The target was a CopZ zinc binding domain-containing protein from unclassified Candidatus Omnitrophota, possibly just one domain of it: MQTASCCEFHPPTVCGPAQCPACGTLGKPVKRITLGALLKPEARSRIPLQEEFCFCRMATCEIVYFREGEAPFRKDDLGVRVGLKEPQDPTVPVCYCFGWTPQKIRAEIEATGQSTAIEQIKAQVKASNCYCEVTNPQGSCCLGNVAKAVQEALAATRVKGGERR

The starting design was a 74-residue minibinder: QSLKQKYLELLIKEAVLTYKNAKKLYKKLIKMKKNGKKFNISKKQIKFLEKEQYKMPKEHRKLIKKIIKILKKQ

In silico complex, binder last:
């Protein structure tokens, strides 16, 4: 007969995003495997056994991962930089699997008039080469963030062109 | 080390924690086998699973044994 011990781990269901304990922003769901992949070794020992966590979307907030009743994880606890937390640095990735940065997107648009980032990422997803669960701090598909970066880069190009008149 | 190999290694570590995680790894391996893809999993990782299997309930252990068998056959 098995006891209800640590060897029978059954993560509770998270009933939607919780609010960040520092900034109050509604979090986005993220899985434990993402925390295990991206936290520094010294922070990994305090990852709870529960499966579901929340990612804090507020750019100015130091909290990256949180869960009700648990100590949160801050930017300094991660072994990678979080692009949503550093929107002014164009060298931090928007797509970690395939190395897309705002800088790379802008350079391509300036050179060719368009971006191939979305097309290339979709092709890799179709080929089952997507590993966002263990590369993206958000633990999810990067296409939304990449699309936003492409639109921002295209808009910046149009403003420069209009000002030249 | 490829991102695929890093992902599989993390799935192996998570697989010993819960039955649900073991099922996730098993399904991934079956899909890869059907697609003719090889598993570049070290003997160290296989030995880890062999040691950890005795620390989990019966149904979880059965699934880990299936995973070990798949990884050894490559």
């Amino acid at each position: 007969m098995q006891t209800a011990s640590c060897c029978e781990f059954h993560p509770p269901t998270v009933c939607g995003p919780a609010q960040c304990p520092a900034c109050g922003t509604l979090g986005k769901p993220v899985k434990r495997i993402t925390l295990g992949a991206l936290l520094k070794p010294e922070a990994r020992s305090r990852i709870p056994l529960q499966e579901e966590f929340c990612f804090c979307r507020m750019a100015t907030c130091e909290i990256v991962y949180f869960r009700e009743g648990e100590a949160p994880f801050r930017k300094d606890d991660l072994g990678v930089r979080v692009g949503l937390k550093e929107p002014q640095d164009p060298t931090v990735p928007v797509c970690y699997c395939f190395g897309w940065t705002p800088q790379k997107i802008r350079a391509e648009i300036e050179a060719t008039g368009q971006s191939t980032a979305i097309e290339q990422i979709k092709a890799q997803v179709k080929a089952s080469n997507c590993y966002c669960e263990v590369t993206n701090p958000q633990g999810s598909c990067c296409l939304g963030n990449v699309a936003k970066a492409v639109q921002e880069a295209l808009a910046a190009t149009r403003v420069k062109g209009g000002e030249r008149r | 080390q490829s991102l695929k190999q890093k992902y599989l290694e993390l799935l192996i570590k998570e697989a010993v924690l819960t039955y649900k995680n073991a099922k996730k790894l098993y399904k991934k391996l079956i899909k890869m086998k059907k697609n003719g893809k090889k598993f570049n999993i070290s003997k160290k990782q296989i030995k880890f699973l062999e040691k950890e299997q005795y620390k989990m309930p019966k149904e979880h252990r059965k699934l880990i044994k299936k995973i070990i068998k798949i990884l050894k056959k490559q």

The site combined a helical stretch of the target, including R32, I33 and A37, with nearby loops carrying E51, Y131, E133, V134 and T135. The binder's first helix lay across it, with L3 and K4 against target Y131 and with Y7, L10 and L11 gathered around target I33. Binder E14 formed a salt bridge with target R32, and K24, on the binder's second helix, formed one with target E133.

All the structures and binding changes described here came from computation, and none was observed in an experiment. Each variant was built on the baseline, meaning the best design up to that point, and compared with it.

When introduced into the starting binder, T18->S and N21->L improved predicted binding. Binder position 18, in a loop, had no stable contact before or after. On the second helix, N21 had only grazed target E51, whereas leucine rested against it. Nearby, binder L17 reached target L49, K20 and K24 formed salt bridges with E51 (K24 giving up E133), and E14 no longer sat close to E51's negative charge. Better charge pairing may have helped, though neither substitution could be credited alone. This became the baseline.

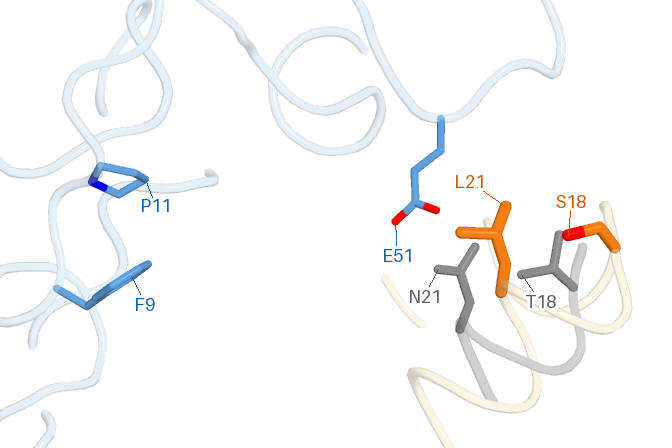
N21->L and T18->S near target F9, P11 and E51, with old side chains in gray, new ones in orange and target residues in blue. Only one of the repeated predictions is pictured each time, with dashes for its possible hydrogen bonds; the text goes by what most predictions agree on, which may be fewer bonds.

With E14->Y and K24->Q swapped in, the binder was predicted to bind far less readily. Binder E14 had paired with target R32, leaned on I33 and hydrogen-bonded to the I33 backbone, while K24 had paired with E51. Neutral side chains could keep neither salt bridge. No reliable bound arrangement emerged, so the new contacts were unknown, and the baseline stayed.

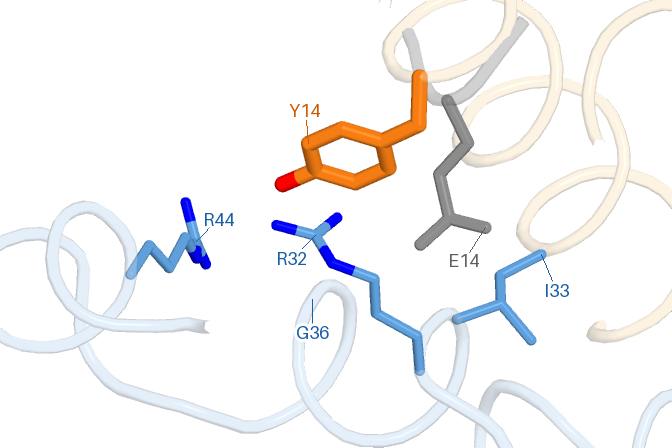
E14->Y beside target R32, I33, G36 and R44, with the variant laid onto the earlier design's pose.

With K24->Y in place, predicted binding rose. The lysine had paired with target E51, but it also sat near the positive target K31. Tyrosine removed that repulsion, lay against K31 and hydrogen-bonded to target E133. An aromatic ring can rest along a lysine's hydrocarbon stem while its hydroxyl reaches a carboxylate, which plausibly explained the gain. Binder S18 also picked up a hydrogen bond to E51, while K20 lost its salt bridge there. Y24 was carried forward.

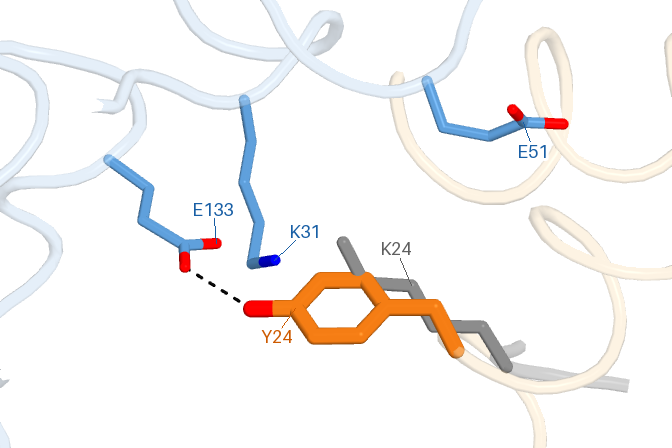
K24->Y among target K31, E51 and E133.

Checked in silico, N35->H looked like a wash. The asparagine, on the binder's second helix, had no lasting contact with the target, and histidine only brushed target A4. So marginal a touch apparently added little, and N35 stayed.

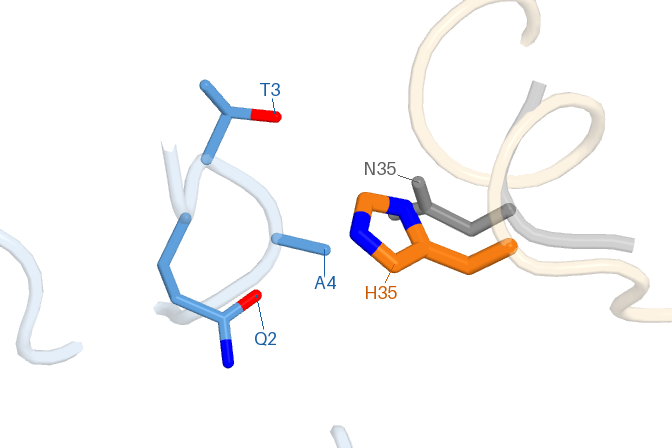
N35->H near target Q2, T3 and A4.

Basically, Y7->F with E14->G pushed predicted binding sharply downward. Binder Y7 had nestled among target I33, Y131, E133 and V134, hydrogen-bonding to E133. Phenylalanine lacks the hydroxyl for that bond, while glycine at 14 removed the partner of target R32 and tends to loosen a helix. The variant could not be placed on the target with confidence, and either substitution might have been responsible. Both were dropped.

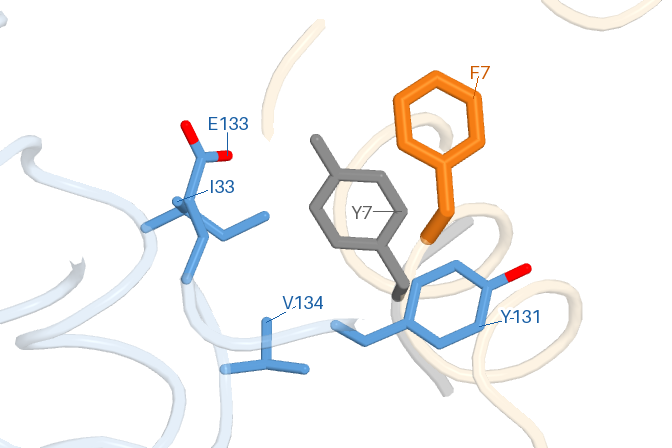
Y7->F beside target I33, Y131, E133 and V134, with the variant overlaid on the earlier design's pose.

Introducing Y24->Q impaired modelled binding. Glutamine kept neither the tyrosine's contact with target K31 nor its hydrogen bond to E133, and only skimmed E51. Binder S18 lost its hydrogen bond to E51 too. Being polar was apparently not enough at this position, and the tyrosine stayed.

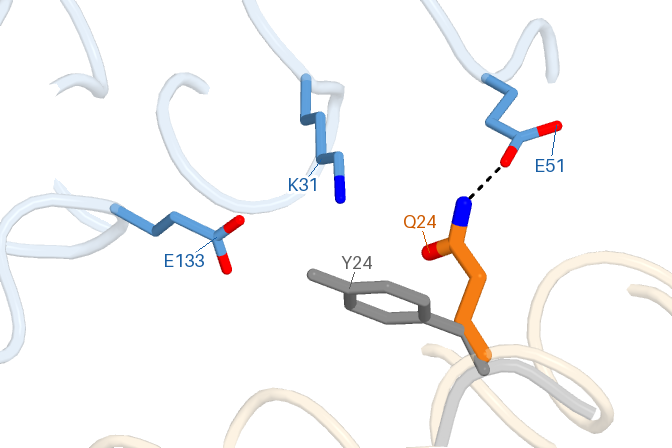
Y24->Q with target K31, E51 and E133.

Given L3->V, K4->Y and N35->L, the binder was expected to bind less readily. Binder L3 had touched target C97, Y131 and T135, but valine retained only Y131. Tyrosine at 4 met Y131 much as lysine had, and leucine at 35 made glancing contact with target S128. Binder K37 gained contact with S128 and a hydrogen bond to Y131, which did not rescue the variant. Thinner packing at position 3 was one possible cause, but the substitutions were not separated, and none was kept.

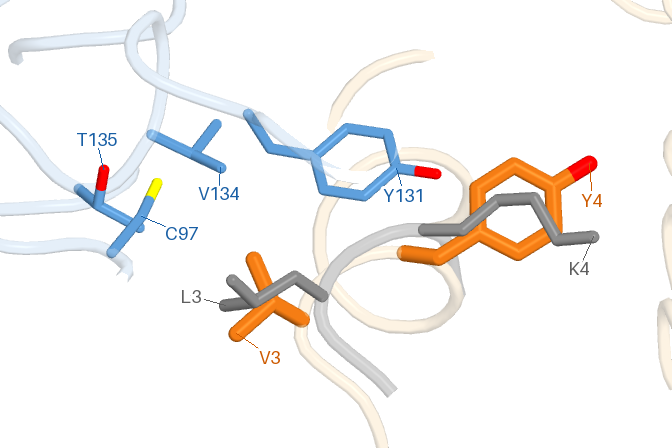
L3->V and K4->Y near target C97, Y131, V134 and T135.

With L3->P, L21->N and Q53->K in place, computed binding went up. Proline, which is often tolerated at the start of a helix, held on to target Y131 and T135 while letting go of C97. Binder position 21 returned to its original asparagine, now hydrogen-bonded to target E51, a natural partner for an amide. Position 53, on the third helix, stayed clear of the target.

Elsewhere, binder K6 reached target A37 and N35 hydrogen-bonded to S128. Binder L17 left L49, and E14 lost its packing against R32 and its bond to the I33 backbone, keeping the salt bridge but sitting near E51 again. With so much shifting, no single substitution could claim the gain, and all three entered the baseline.

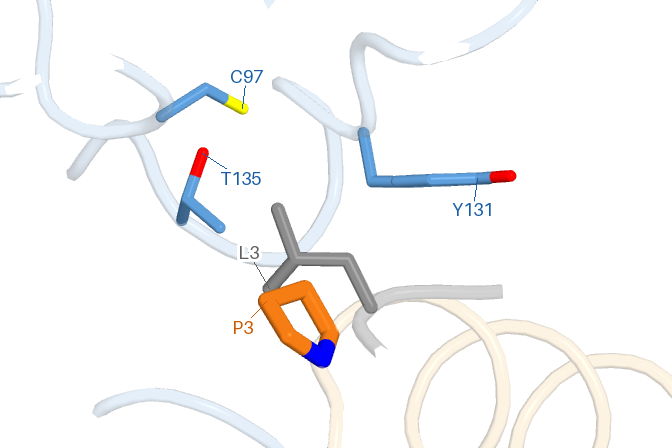
L3->P beside target C97, Y131 and T135.

In silico, K6->Y with E14->M looked like a major downgrade. Binder K6 had rested on target A37, and E14 had bridged to R32 while touching I33. Methionine might suit I33, but it cannot balance an arginine's charge. The model found no convincing complex, leaving the tyrosine's role unclear, and the baseline held.

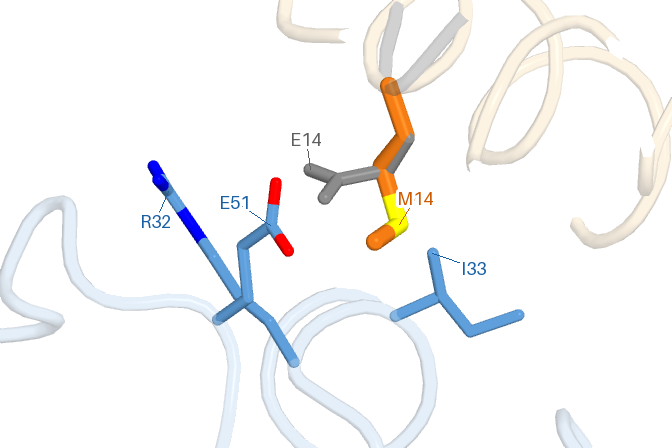
E14->M near target R32, I33 and E51, with the variant superposed on the earlier design's pose.

On its own, E14->H drove predicted binding steeply down. Histidine, usually neutral, could not replace the glutamate's salt bridge with target R32, and again no dependable pose was found. This isolated position 14 and suggested that pairing with R32 mattered much more than any repulsion from nearby target E51. The glutamate stayed.

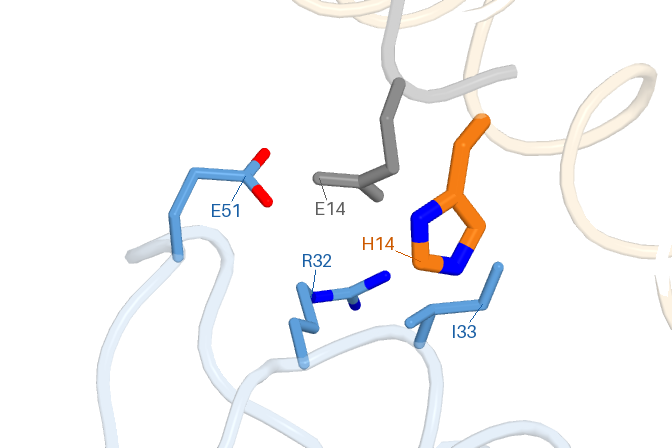
E14->H with target R32, I33 and E51.

Brought in together, L10->M, Y24->I and H60->L weakened predicted binding. Methionine at 10 kept the leucine's contacts with target I33 and A37 and added G36 and V134. Isoleucine at 24, however, lost hold of K31 and E133, and binder Y7 also parted from E133, while E14 slipped off I33. Position 60, on the fourth helix, remained away from the target. Binder K6 gained a hydrogen bond to the A37 backbone and K20 a salt bridge to E51, but the losses around E133 may have outweighed these. The set was discarded.

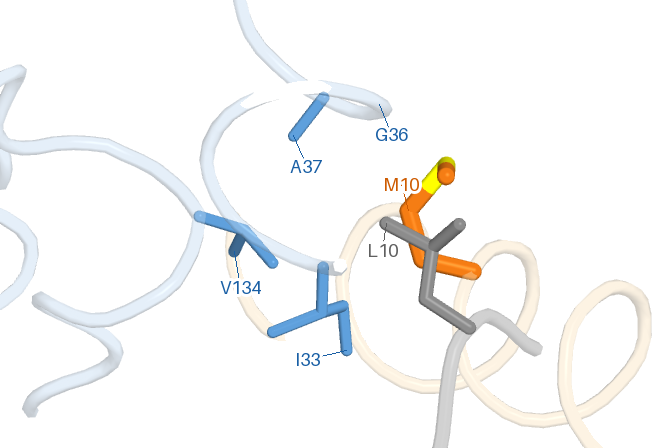
L10->M among target I33, G36, A37 and V134.

Carrying K4->Q and E14->R, the binder was modelled to bind much less readily. Binder K4 had lain against target Y131, and arginine at 14 put a positive charge where glutamate had paired with the positive R32. That reversal seemed the likelier culprit, although the bound arrangement was too uncertain to show new contacts. Neither substitution was retained.

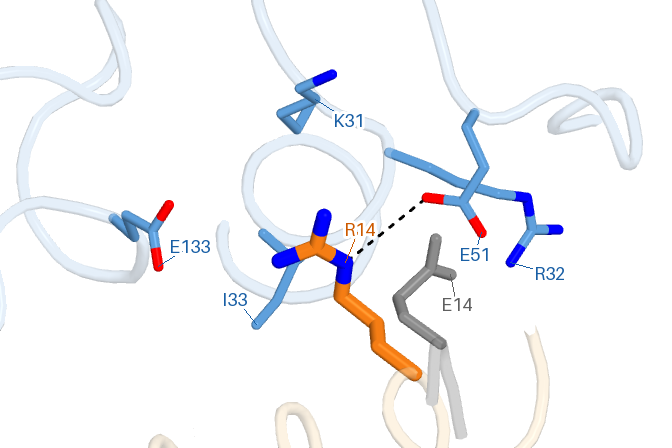
E14->R near target K31, R32, I33, E51 and E133.

With S18->R in place, predicted binding stayed about level. The serine in this binder loop had scarcely reached target E51, whereas arginine formed a salt bridge with it, as did binder K20. The contacts alone did not explain the flat result, though exposed salt bridges often barely repay the cost of shedding water and fixing flexible side chains. S18 remained.

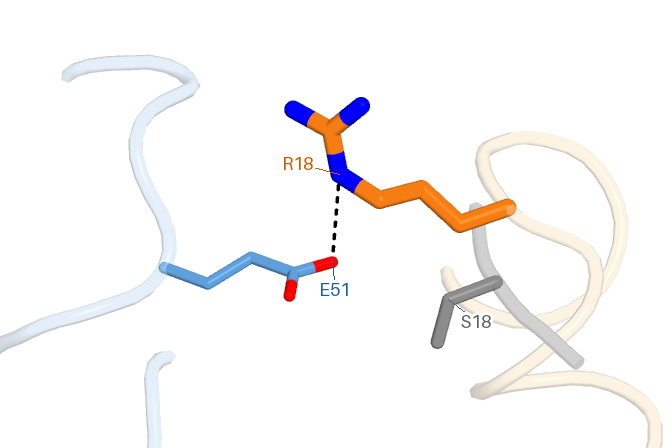
S18->R beside target E51.

Checked computationally, Y24->H looked like a downgrade. Histidine only grazed target K31 and E133, where tyrosine had made firm contact and a hydrogen bond, and binder N35 lost its packing against target S128. The smaller ring probably lacked the reach to serve both K31 and E133, and it was not adopted.

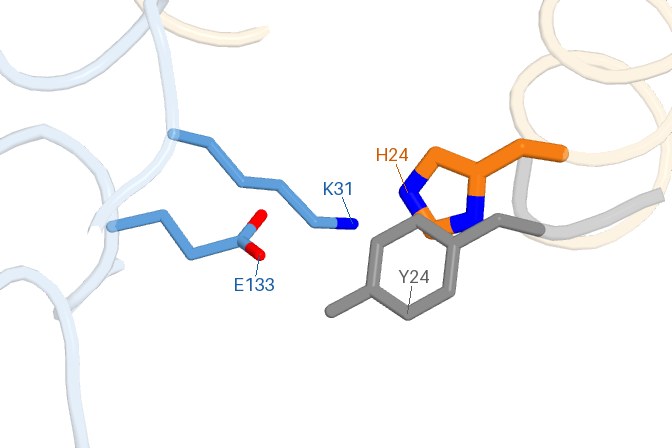
Y24->H with target K31 and E133.

Basically, K6->L nudged predicted binding upward by a clear margin. Both side chains rested against target A37, so the contacts did not reveal why. Leucine may simply be a better neighbor for alanine's methyl group, with no charge to keep hydrated, and it also favors a helix. L6 joined the baseline.

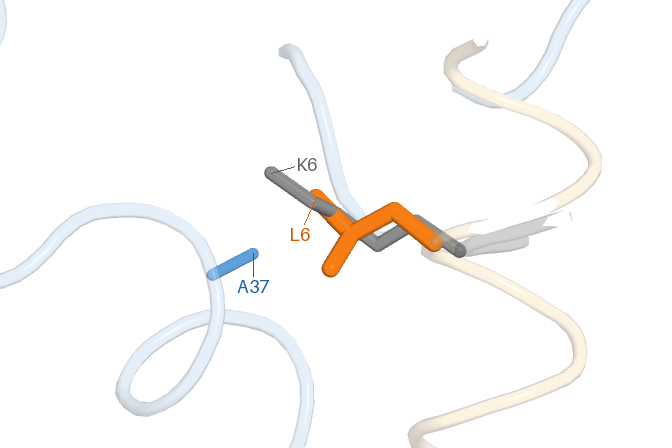
K6->L beside target A37.

When introduced as a set, L10->D, K31->I and K37->R severely impaired modelled binding. Binder L10 had covered target I33 and A37, and the binder's K31 had lightly touched target S5 and E8. Binder K37, in a loop, had lain against target S128 and hydrogen-bonded to N129 and the A127 backbone. No trustworthy pose remained. Pressing a charged aspartate against a nonpolar patch was the most obvious liability, though it was never tested alone. The baseline was unchanged.

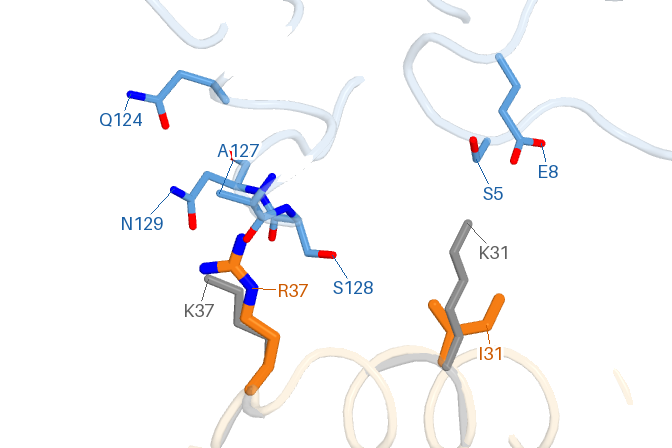
K37->R and K31->I near target S5, E8, Q124, A127, S128 and N129, with the variant laid onto the earlier design's pose.

After K4->Q, P57->S and K65->I, the binder was predicted to bind about as before. Glutamine at 4 kept the contact with target Y131 and added a hydrogen bond to it, while binder K37 lost its bond to the A127 backbone. Positions 57 and 65, in a loop and the fourth helix, made no stable target contacts. None was carried forward, but the result supported blaming E14->R for the earlier drop in the variant that also carried K4->Q.

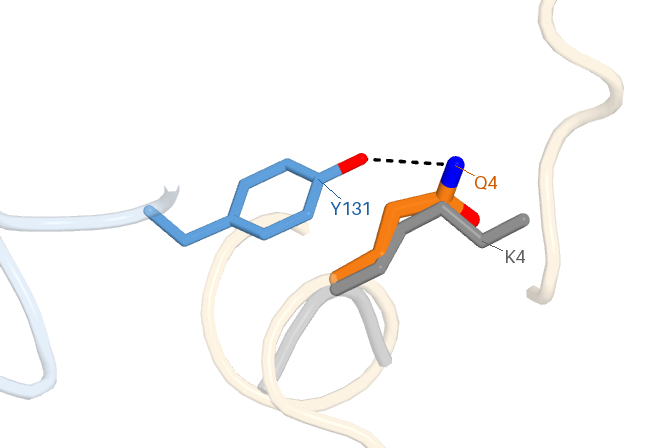
K4->Q beside target Y131.

With Y24->F in place, computed binding fell. Removing just the hydroxyl eliminated the hydrogen bond to target E133 and left the ring only loosely touching K31 and E133. Binder L11 also lost contact with target I33. The hydroxyl seemed to help seat the ring, and Y24 was kept.

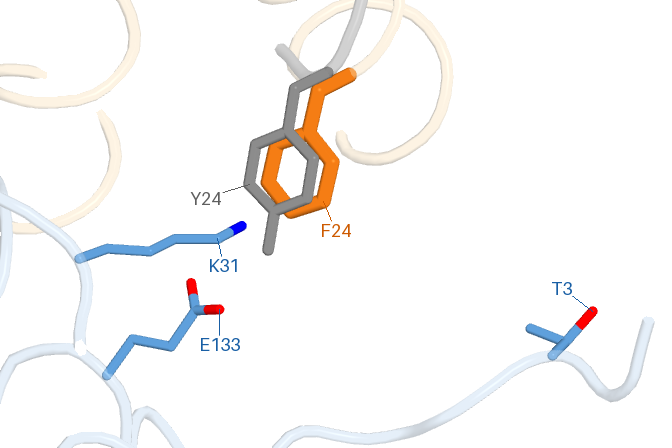
Y24->F near target T3, K31 and E133.

The best design overall was the baseline established by K6->L: QSPKQLYLELLIKEAVLSYKNAKYLYKKLIKMKKNGKKFNISKKQIKFLEKEKYKMPKEHRKLIKKIIKILKKQ

It differed from the start by L3->P, K6->L, T18->S, K24->Y and Q53->K. Its predicted binding was far better, and its interface was modelled with confidence.

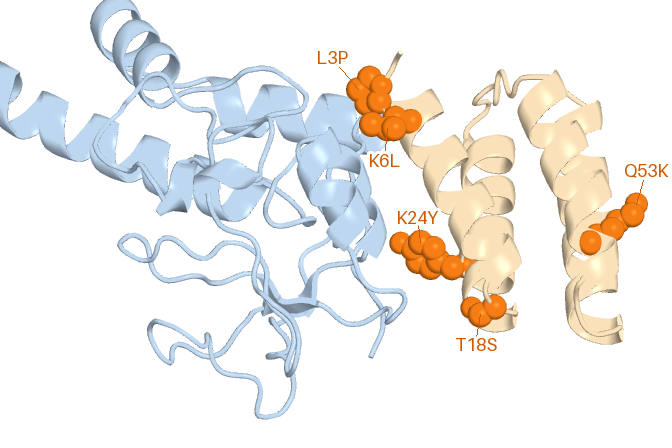
The final complex, with the target in pale blue, the binder in pale orange and side chains that differ from the start as orange spheres.

For this target, the predictions favored glutamate at binder position 14, paired with target R32. Every variant that replaced it fared far worse, including the lone histidine substitution. They also favored tyrosine at 24, lying against target K31 and hydrogen-bonding to E133, over lysine, glutamine, histidine or phenylalanine.

Along the first helix, the preferred design covered target I33 and A37 with leucines at 6, 10 and 11, set Y7 against I33, Y131 and V134 with its hydroxyl on E133, and placed P3 by Y131 and T135. Polar side chains completed the edges, with N21 bonding to target E51, and N35 and K37 engaging the stretch from A127 to N129. Of these positions, only 6 had its preference established by a single substitution.

The predictions argued against removing or reversing the negative charge at 14, against losing the ring or hydroxyl at 24 and, more tentatively, against putting a charge at 10. Extra salt bridges to target E51 brought no expected gain by themselves.